# Tuning an antibody against a bacterial ketoacyl reductase

The starting design was an antibody Fv that lay across helices and strands of a bacterial ketoacyl reductase, with its heavy chain making most of the contact. All structures and binding outcomes here were computed, not measured.

Target sequence: MSHAAKALIVITGASSGIGLATAKLLSSRGHALLLLARRVEPMNALNLPNTLCRAVDVTDIDAFSAAVKEAQQQFGPIDALVNNAA

Starting design: VH: EVQLVQSGAEVKKPGASVKVSCKASGYTFNYHIMHWVRQAPGQGLEWIGGIFPIFGTTKYRQKFQGRVTMTADTSTSTVYMELSSLRSEDTAVYYCARWTFIRDGDTYAFAFDVWGQGTLVTVSS VL: DVQVTQSPSSLSASVGDRVTITCRSSQSVQDSKGYKSLSWYLHKPGKAPQLLIYEASNRLSGVPDRFSGSGSGTDFTLTISSLQPEDFATYYCMQNELTTATFGQGTKVEIK

Folding the sequences together gives this model.
């Protein structure tokens, strides 16, 4: 199975203004994204291609791990992480 | 402040293995990828690979595939790099380095912003 | 397999000199949006490497103004406008495709 043309990037805290702006920027460069925050609605509203959004508190290690595994199945191994969670 | 502190120098014979540790402090260890880079005497910097500590996901430069293993202990915020079947050309200073995202408006980069002090590994017969 | 080559391999200079180091990649490290996946690092013997420049031309906070980076496509330059005693070191460019990282072979800047 062929992967996306660009790397898979995980963005934590992705529903914040800074997180949303970062998601738009990296998506515009062709990256696949996993967007994580407590609130999923602001991330879904971006309607970005090759992007998975999940309502995840990243301190919940099992939920975080499950979301990352799901994204890797869809987009290939994680290549980078932007830690934007407070 | 962010610090990476590595284990001490090692002397090994050809065919042995070495395990170098890198203990992190001053940031959220679980959310950052750690890489390893080495410098052999008289040579430049050479990237070895990296690990995402909380999940154990690794990527290795093809040259090292099969000889290198990276692991992490999240309870101690420590990353390990083990290199097996050592040869004299593996003599080098080994660095851990934190992979980070830098953004300024419309520009960005991923780069190694914080490095460990280095660990000399000497392989001699 | 992006390869990066630095020039010169070494140079001798005096305090106050302008120093120029070039880095050439085997493939463009600039994408269609103009982003440049190239960084510059400084490395002194017995010390850890330090990041100087990211995205070809952006100084990391705390890096003196005498360091500047430029270039596009396959050709990049690090310039030190007025060399200081603490600048005698080896300088590396690094290309990063996020899946791999590749350093140039380094440029050693020595006291004349």
């Amino acid at each position: 199975m062929s992967h996306a043309a660009k790397a898979l990037i995980v963005i934590t805290g992705a529903s914040s203004g800074i997180g949303l702006a970062t998601a738009k920027l990296l998506s515009s460069r062709g990256h696949a994204l996993l967007l994580l925050a407590r609130r999923v609605e602001p991330m879904n509203a971006l309607n970005l291609p090759n992007t998975l959004c999940r309502a995840v508190d990243v301190t919940d290690i099992d939920a975080f791990s499950a979301a990352v595994k799901e994204a890797q199945q869809q987009f290939g191994p994680i290549d980078a992480l932007v830690n934007n969670a407070a | 402040e962010v610090q990476l502190v590595q284990s001490g120098a090692e002397v090994k014979k050809p065919g042995a293995s070495v395990k170098v540790s890198c203990k992190a402090s001053g940031y959220t260890f679980n959310y950052h990828i750690m890489h390893w880079v080495r410098q052999a005497p008289g040579q430049g910097l050479e990237w070895i690979g990296g690990i995402f500590p909380i999940f154990g996901t690794t990527k290795y430069r093809q040259k090292f595939q099969g000889r290198v293993t990276m692991t992490a202990d999240t309870s101690t915020s420590t990353v390990y790099m083990e290199l097996s079947s050592l040869r004299s050309e593996d003599t080098a200073v080994y660095y851990c380095a934190r992979w980070t995202f830098i953004r300024d408006g419309d520009t960005y980069a991923f780069a190694f912003d914080v490095w460990g002090q280095g660990t000399l590994v000497t392989v001699s017969s | 397999d992006v390869q990066v080559t630095q020039s010169p391999s070494s140079l001798s200079a005096s305090v106050g000199d302008r120093v120029t180091i070039t880095c050439r990649s085997s493939q463009s490290v600039q994408d269609s949006k103009g982003y440049k996946s190239l960084s510059w690092y400084l490395h002194k013997p017995g010390k850890a490497p330090q990041l100087l420049i990211y995205e070809a031309s952006n100084r990391l906070s705390g890096v003196p103004d005498r360091f500047s980076g430029s270039g596009s496509g396959t050709d990049f330059t690090l310039t030190i406008s007025s060399l200081q005693p603490e600048d005698f070191a080896t300088y590396y460019c690094m290309q990063n495709e996020l899946t791999t990282a590749t350093f140039g072979q380094g440029t050693k800047v020595e006291i004349k």

Antibody residues carry H: for the heavy chain or L: for the light chain, and target residues have no prefix. Numbering is sequential along each chain.

H:Y31, H:I54 and H:F55 gathered around the target's F64, while H:F101 and H:F110 covered hydrophobic surface around V82. H:Y108 and the light chain's CDR-L1 loop met the helix bearing L25 and R29. Salt bridges joined H:K59 to D79 and L:D31 to R29. This design was the first baseline, meaning the best so far, on which each round's mutations were made.

## Round 1: H:M34I

With H:M34I applied, predicted binding was maintained. Neither side chain made steady contact with the target from this CDR-H1 position. Elsewhere, H:T57 gained a hydrogen bond to Q72, but the mutation was not kept.

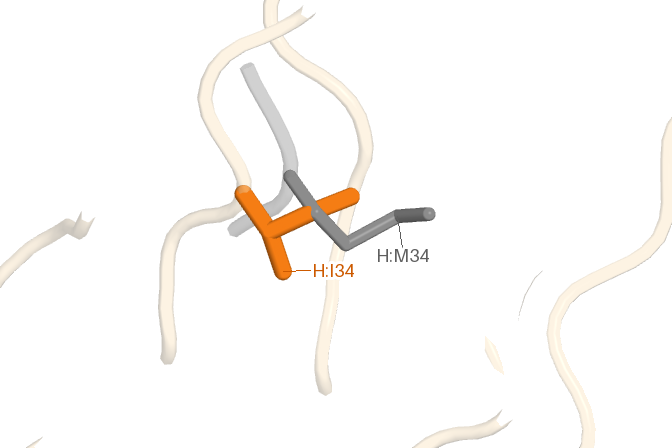
H:M34I, with the old side chain in gray and the new in orange; target residues, blue in close-ups, are too distant to appear here. These views use one predicted model apiece and draw its polar contacts as dashes; only those that persist from model to model count as bonds in the text.

## Round 2: L:L98I

L:L98I left predicted affinity as it was. The CDR-L3 leucine had touched A7, and isoleucine also reached I9, H31 and D79. The wider contact brought no clear benefit, so the baseline stood.

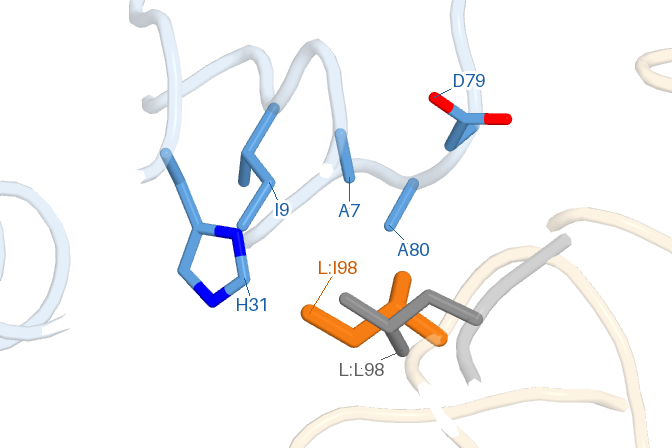
L:L98I beside target residues A7, I9, H31, D79 and A80.

## Round 3: H:R103Q and L:Y35F

With H:R103Q and L:Y35F introduced, modelled affinity held steady. Glutamine preserved arginine's hydrogen bond to T22 and its contact with L25, suggesting that the positive charge was dispensable. L:F35 stayed against R29 but lost L25. Neither mutation was kept.

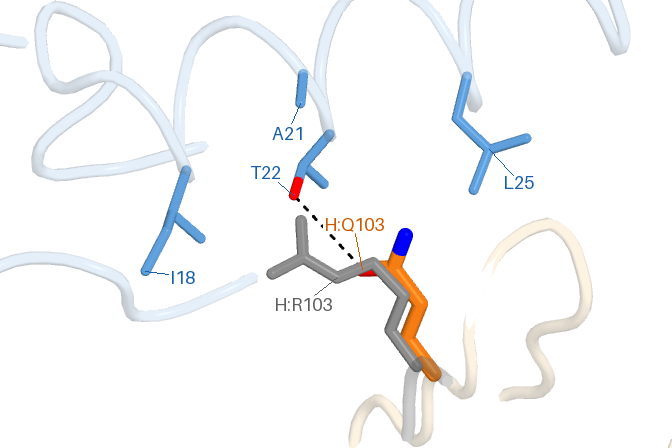
H:R103Q with target residues I18, A21, T22 and L25.

## Round 4: H:Y31L and L:Y35F

With H:Y31L and L:Y35F applied, binding was predicted to stay about the same. Leucine gave up tyrosine's contact with V58, including a hydrogen bond to its backbone, but retained F64 and N83 and added L81. This time L:F35 touched both L25 and R29, as tyrosine had. The baseline was unchanged.

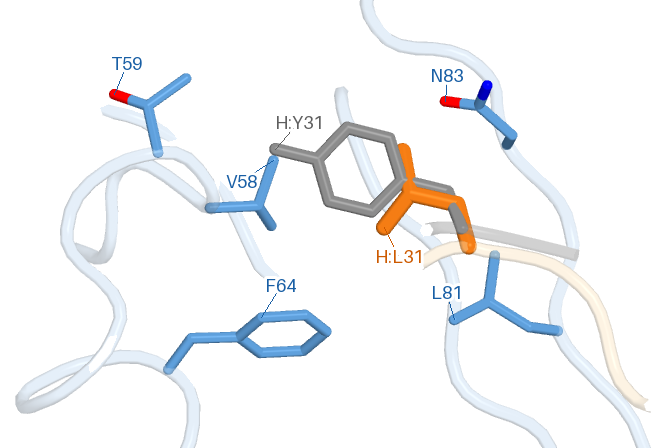
H:Y31L among target residues V58, T59, F64, L81 and N83.

## Round 5: H:Y108H and L:L98I

Pairing H:Y108H with L:L98I left computed affinity where it was. The CDR-H3 tyrosine had rested on L25, L26 and R29 and hydrogen-bonded to R29 and H31. Histidine managed only L25 and a backbone hydrogen bond with R29. New contacts, including L:I98 with H31 and H:T57 with Q72, may have compensated. The pair was set aside.

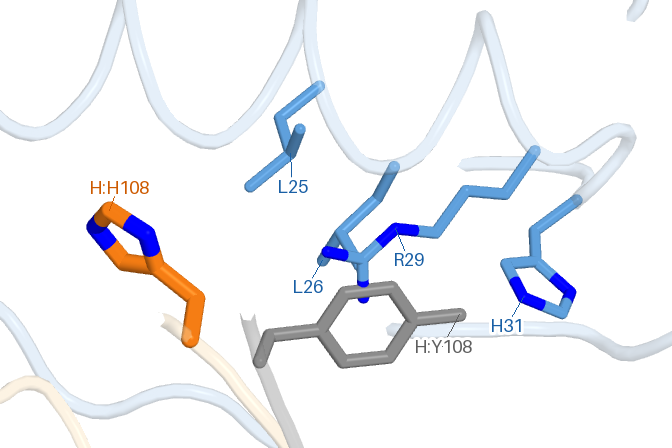
H:Y108H facing target residues L25, L26, R29 and H31.

## Round 6: H:W99F and L:L98V

With H:W99F and L:L98V introduced, predicted affinity rose, and both entered the baseline. H:F99 only grazed D79 and A80, like the tryptophan before it, while L:V98 kept A7 and added D79. L:T99 also reached D79, and H:T57 engaged Q72 and P77. The smaller side chains may have let the loops settle better, but similar gains had appeared in neutral rounds, so the contacts do not fully explain the result.

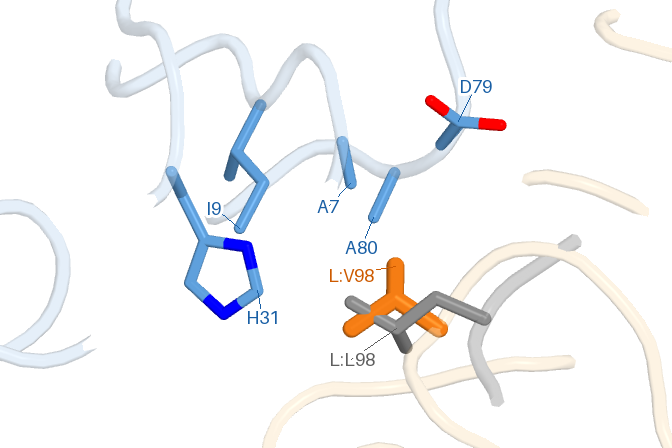
L:L98V near target residues A7, I9, H31, D79 and A80.

## Round 7: H:Y31L

With H:Y31L applied alone, expected binding was maintained. Tyrosine no longer hydrogen-bonded to V58 in this baseline, and leucine matched its contacts with V58, F64 and N83. An aromatic ring seemed unnecessary here, though tyrosine stayed.

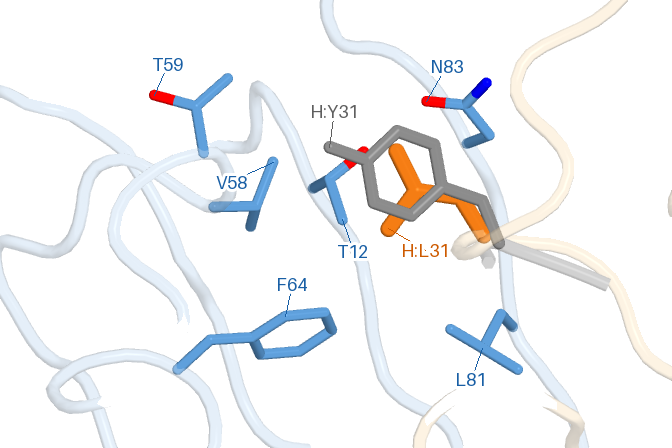
H:Y31L with surrounding target residues, including V58, F64, L81 and N83.

## Round 8: H:Y31F

H:Y31F made no real difference to predicted affinity and was not adopted. Phenylalanine retained V58, F64 and N83 and also touched L81. Tyrosine's hydroxyl apparently contributed little on this mostly nonpolar patch.

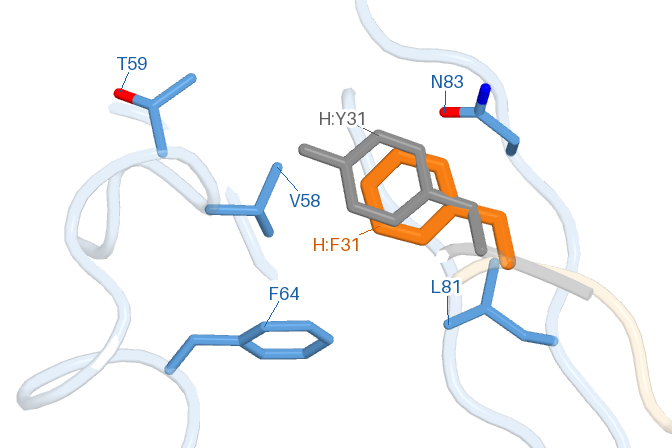
H:Y31F against target residues V58, T59, F64, L81 and N83.

## Round 9: H:I33M

With H:I33M introduced, modelled affinity rose, and methionine was carried forward. Isoleucine had sat against D79 and A80, whereas methionine only brushed them, so the contacts do not account for the gain. One possibility is that a flexible, unbranched side chain fitted more easily where the target's loop runs into a strand.

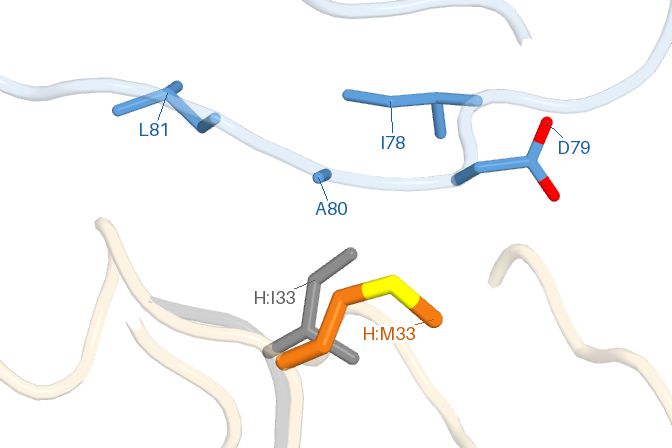
H:I33M alongside target residues I78, D79, A80 and L81.

## Round 10: H:K59N and L:Y35D

With H:K59N and L:Y35D applied, predicted binding was reduced, and both were dropped. Asparagine lost lysine's salt bridge to D79 and found no steady partner. L:D35 touched K6 instead of lying against R29 as tyrosine had. Either the lost charge pair or the lost ring could have been responsible.

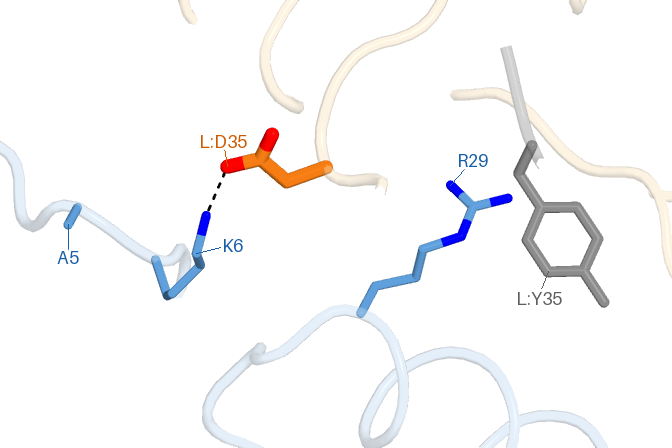
L:Y35D, with the old binder laid onto the new pose, near target residues A5, K6 and R29.

## Round 11: H:Y31L

On the updated baseline, H:Y31L again left computed affinity unchanged and was not kept. Leucine held tyrosine's contacts with V58, F64 and N83 and added L81. Elsewhere, H:F55 lost I78, and a salt bridge that the baseline had formed between L:E97 and K6 disappeared, at no evident net cost.

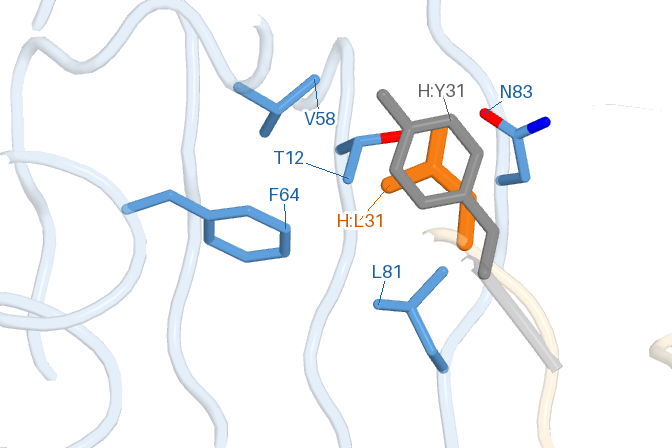
H:Y31L beside target residues T12, V58, F64, L81 and N83.

## Round 12: H:F55Y

With H:F55Y introduced, predicted affinity held steady. The CDR-H2 phenylalanine had touched F64, S65, V68 and I78, while tyrosine shifted along the helix to V68, K69 and Q72, more polar company that may suit its hydroxyl. H:F52 picked up F64 and V68, perhaps offsetting the move, and the L:E97 salt bridge was lost again. The baseline stood.

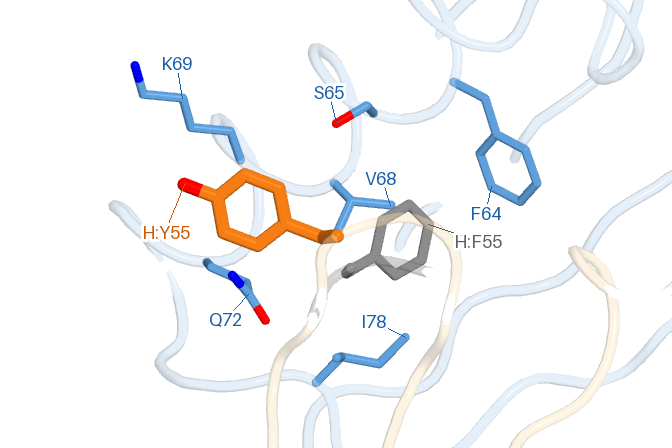
H:F55Y with target residues F64, S65, V68, K69, Q72 and I78.

## Round 13: H:Y31H and L:E97I

With H:Y31H and L:E97I applied, modelled binding was reduced, so neither was retained. Histidine touched L81 and hydrogen-bonded to N83 but let go of V58 and F64. L:I97 could not keep the salt bridge to K6, and L:V98 lost A7.

That bridge had vanished harmlessly before, and every tolerated replacement for H:Y31 had kept F64. This points toward the more polar histidine as the cause, although it was not tested alone.

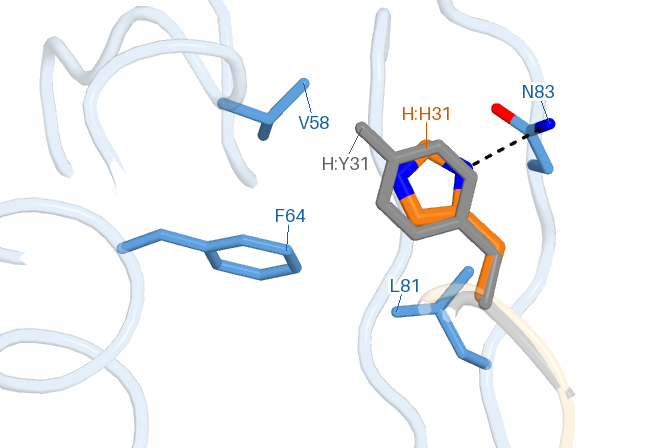
H:Y31H among target residues V58, F64, L81 and N83.

## Round 14: H:F101L

H:F101L weakened predicted affinity and was discarded. Phenylalanine had spanned from T22 and L26 on a helix to V82 on a strand, whereas leucine reached only V82. The larger ring probably filled the space between these elements better, and new contacts elsewhere did not make up the difference.

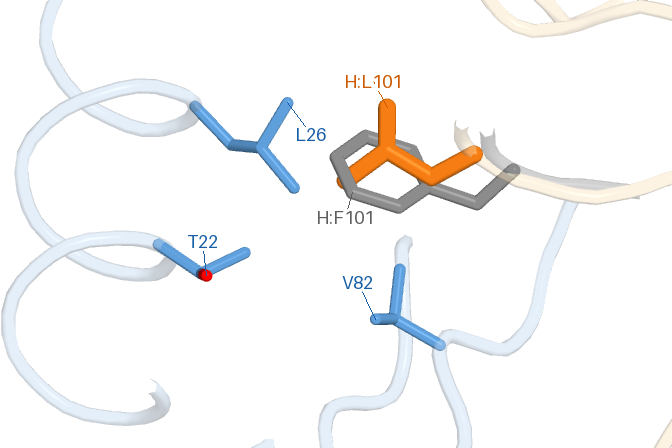
H:F101L with target residues T22, L26 and V82.

## Round 15: L:V98I

With L:V98I introduced, computed affinity held steady, and valine stayed. Isoleucine kept A7 but lost D79. Together with round 2, this suggested that the position had little preference among these branched hydrophobic side chains.

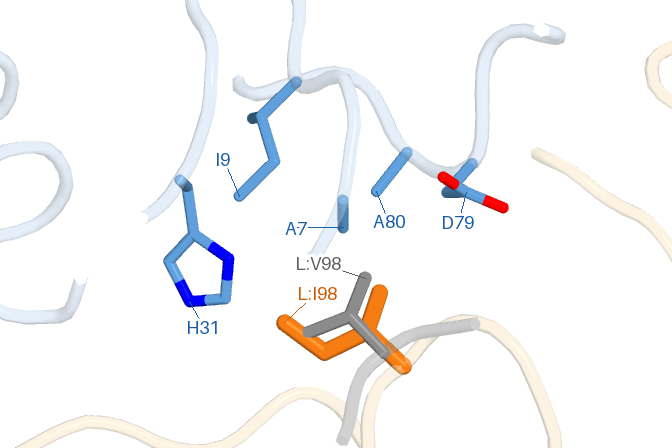
L:V98I next to target residues A7, I9, H31, D79 and A80.

## Round 16: H:Y108Q and L:D31M

With H:Y108Q and L:D31M applied, predicted binding was sharply reduced, and the pair was dropped. Glutamine retained L25 but lost L26 and R29. Methionine removed a negative charge that had been in light contact with K6 and R29, and made no steady contact itself.

Both mutations thus withdrew partners from R29, which the tolerated histidine of round 5 had still engaged. That may explain the size of the fall, though their separate effects are unknown.

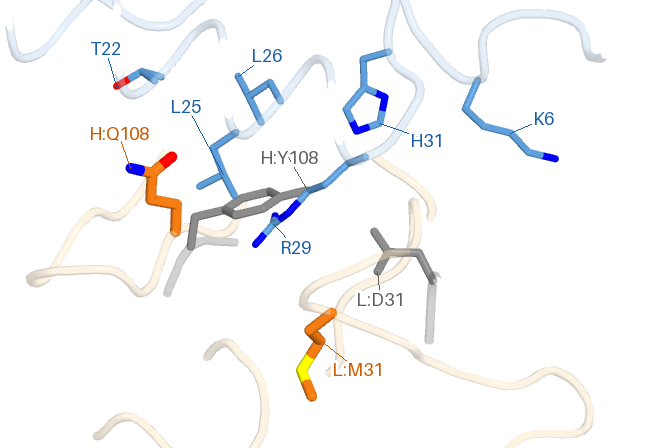
H:Y108Q and L:D31M with target residues K6, T22, L25, L26, R29 and H31.

## Round 17: H:H32Y and H:F55V

Together, H:H32Y and H:F55V improved predicted affinity and joined the baseline. Tyrosine reached N83, where histidine had made no steady contact. Valine kept S65 and V68, gave up F64 and I78, and added K69. Meanwhile H:F52 gained F64, H:N30 gained I61 and H:M33 settled against A80. The smaller valine may have let its neighbours approach the helix, but the new tyrosine contact could equally have mattered.

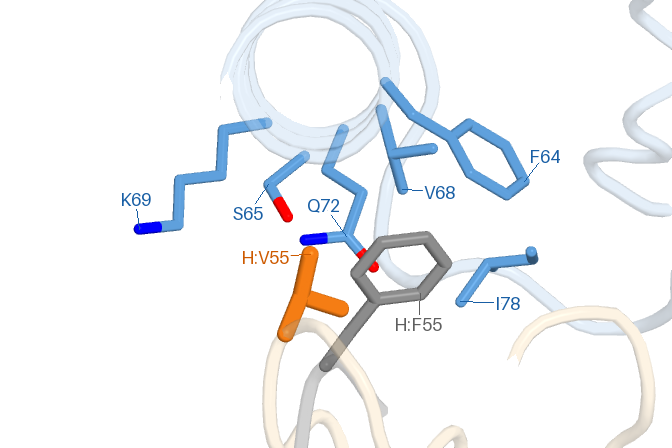
H:F55V beside target residues F64, S65, V68, K69, Q72 and I78.

## The final design

The round 17 design was the best overall, with far better predicted binding than the start and a confidently modelled interface. It carried H:H32Y, H:I33M, H:F55V, H:W99F and L:L98V.

Final sequence: VH: EVQLVQSGAEVKKPGASVKVSCKASGYTFNYYMMHWVRQAPGQGLEWIGGIFPIVGTTKYRQKFQGRVTMTADTSTSTVYMELSSLRSEDTAVYYCARFTFIRDGDTYAFAFDVWGQGTLVTVSS VL: DVQVTQSPSSLSASVGDRVTITCRSSQSVQDSKGYKSLSWYLHKPGKAPQLLIYEASNRLSGVPDRFSGSGSGTDFTLTISSLQPEDFATYYCMQNEVTTATFGQGTKVEIK

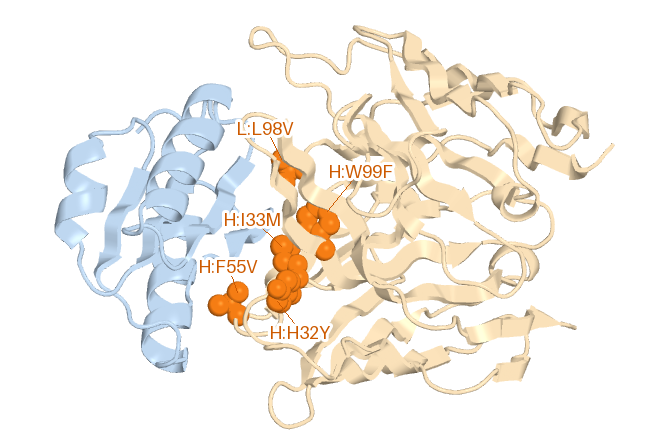
The whole final complex, with the target in pale blue, the binder in pale orange and side chains that differ from the start as orange spheres.

## What this target wants from a binder

The predictions favored hydrophobic cover over the target's helices and strands. H:F101 spanned T22, L26 and V82, where leucine fell short. H:F110 and H:F52, neither of them varied, covered the surface around I9 and L81, respectively. Against F64, H:Y31 could be tyrosine, phenylalanine or leucine.

Around this core, the favored designs kept a ring at H:Y108 beside L25 and R29, and a positive H:K59 opposite D79. Arginine or glutamine at H:103 could supply the hydrogen bond to T22. Methionine was preferred to isoleucine at H:33, the only gain traced to a single mutation. The smaller H:F99 and L:V98 were favored as a pair, as were H:Y32 and H:V55.

The predictions argued against shrinking H:F101 and, on the evidence of paired mutations, against histidine at H:31 or giving up the D79 salt bridge along with the L:Y35 ring. Above all, they disfavored removing the H:Y108 ring and the L:D31 charge together from around R29.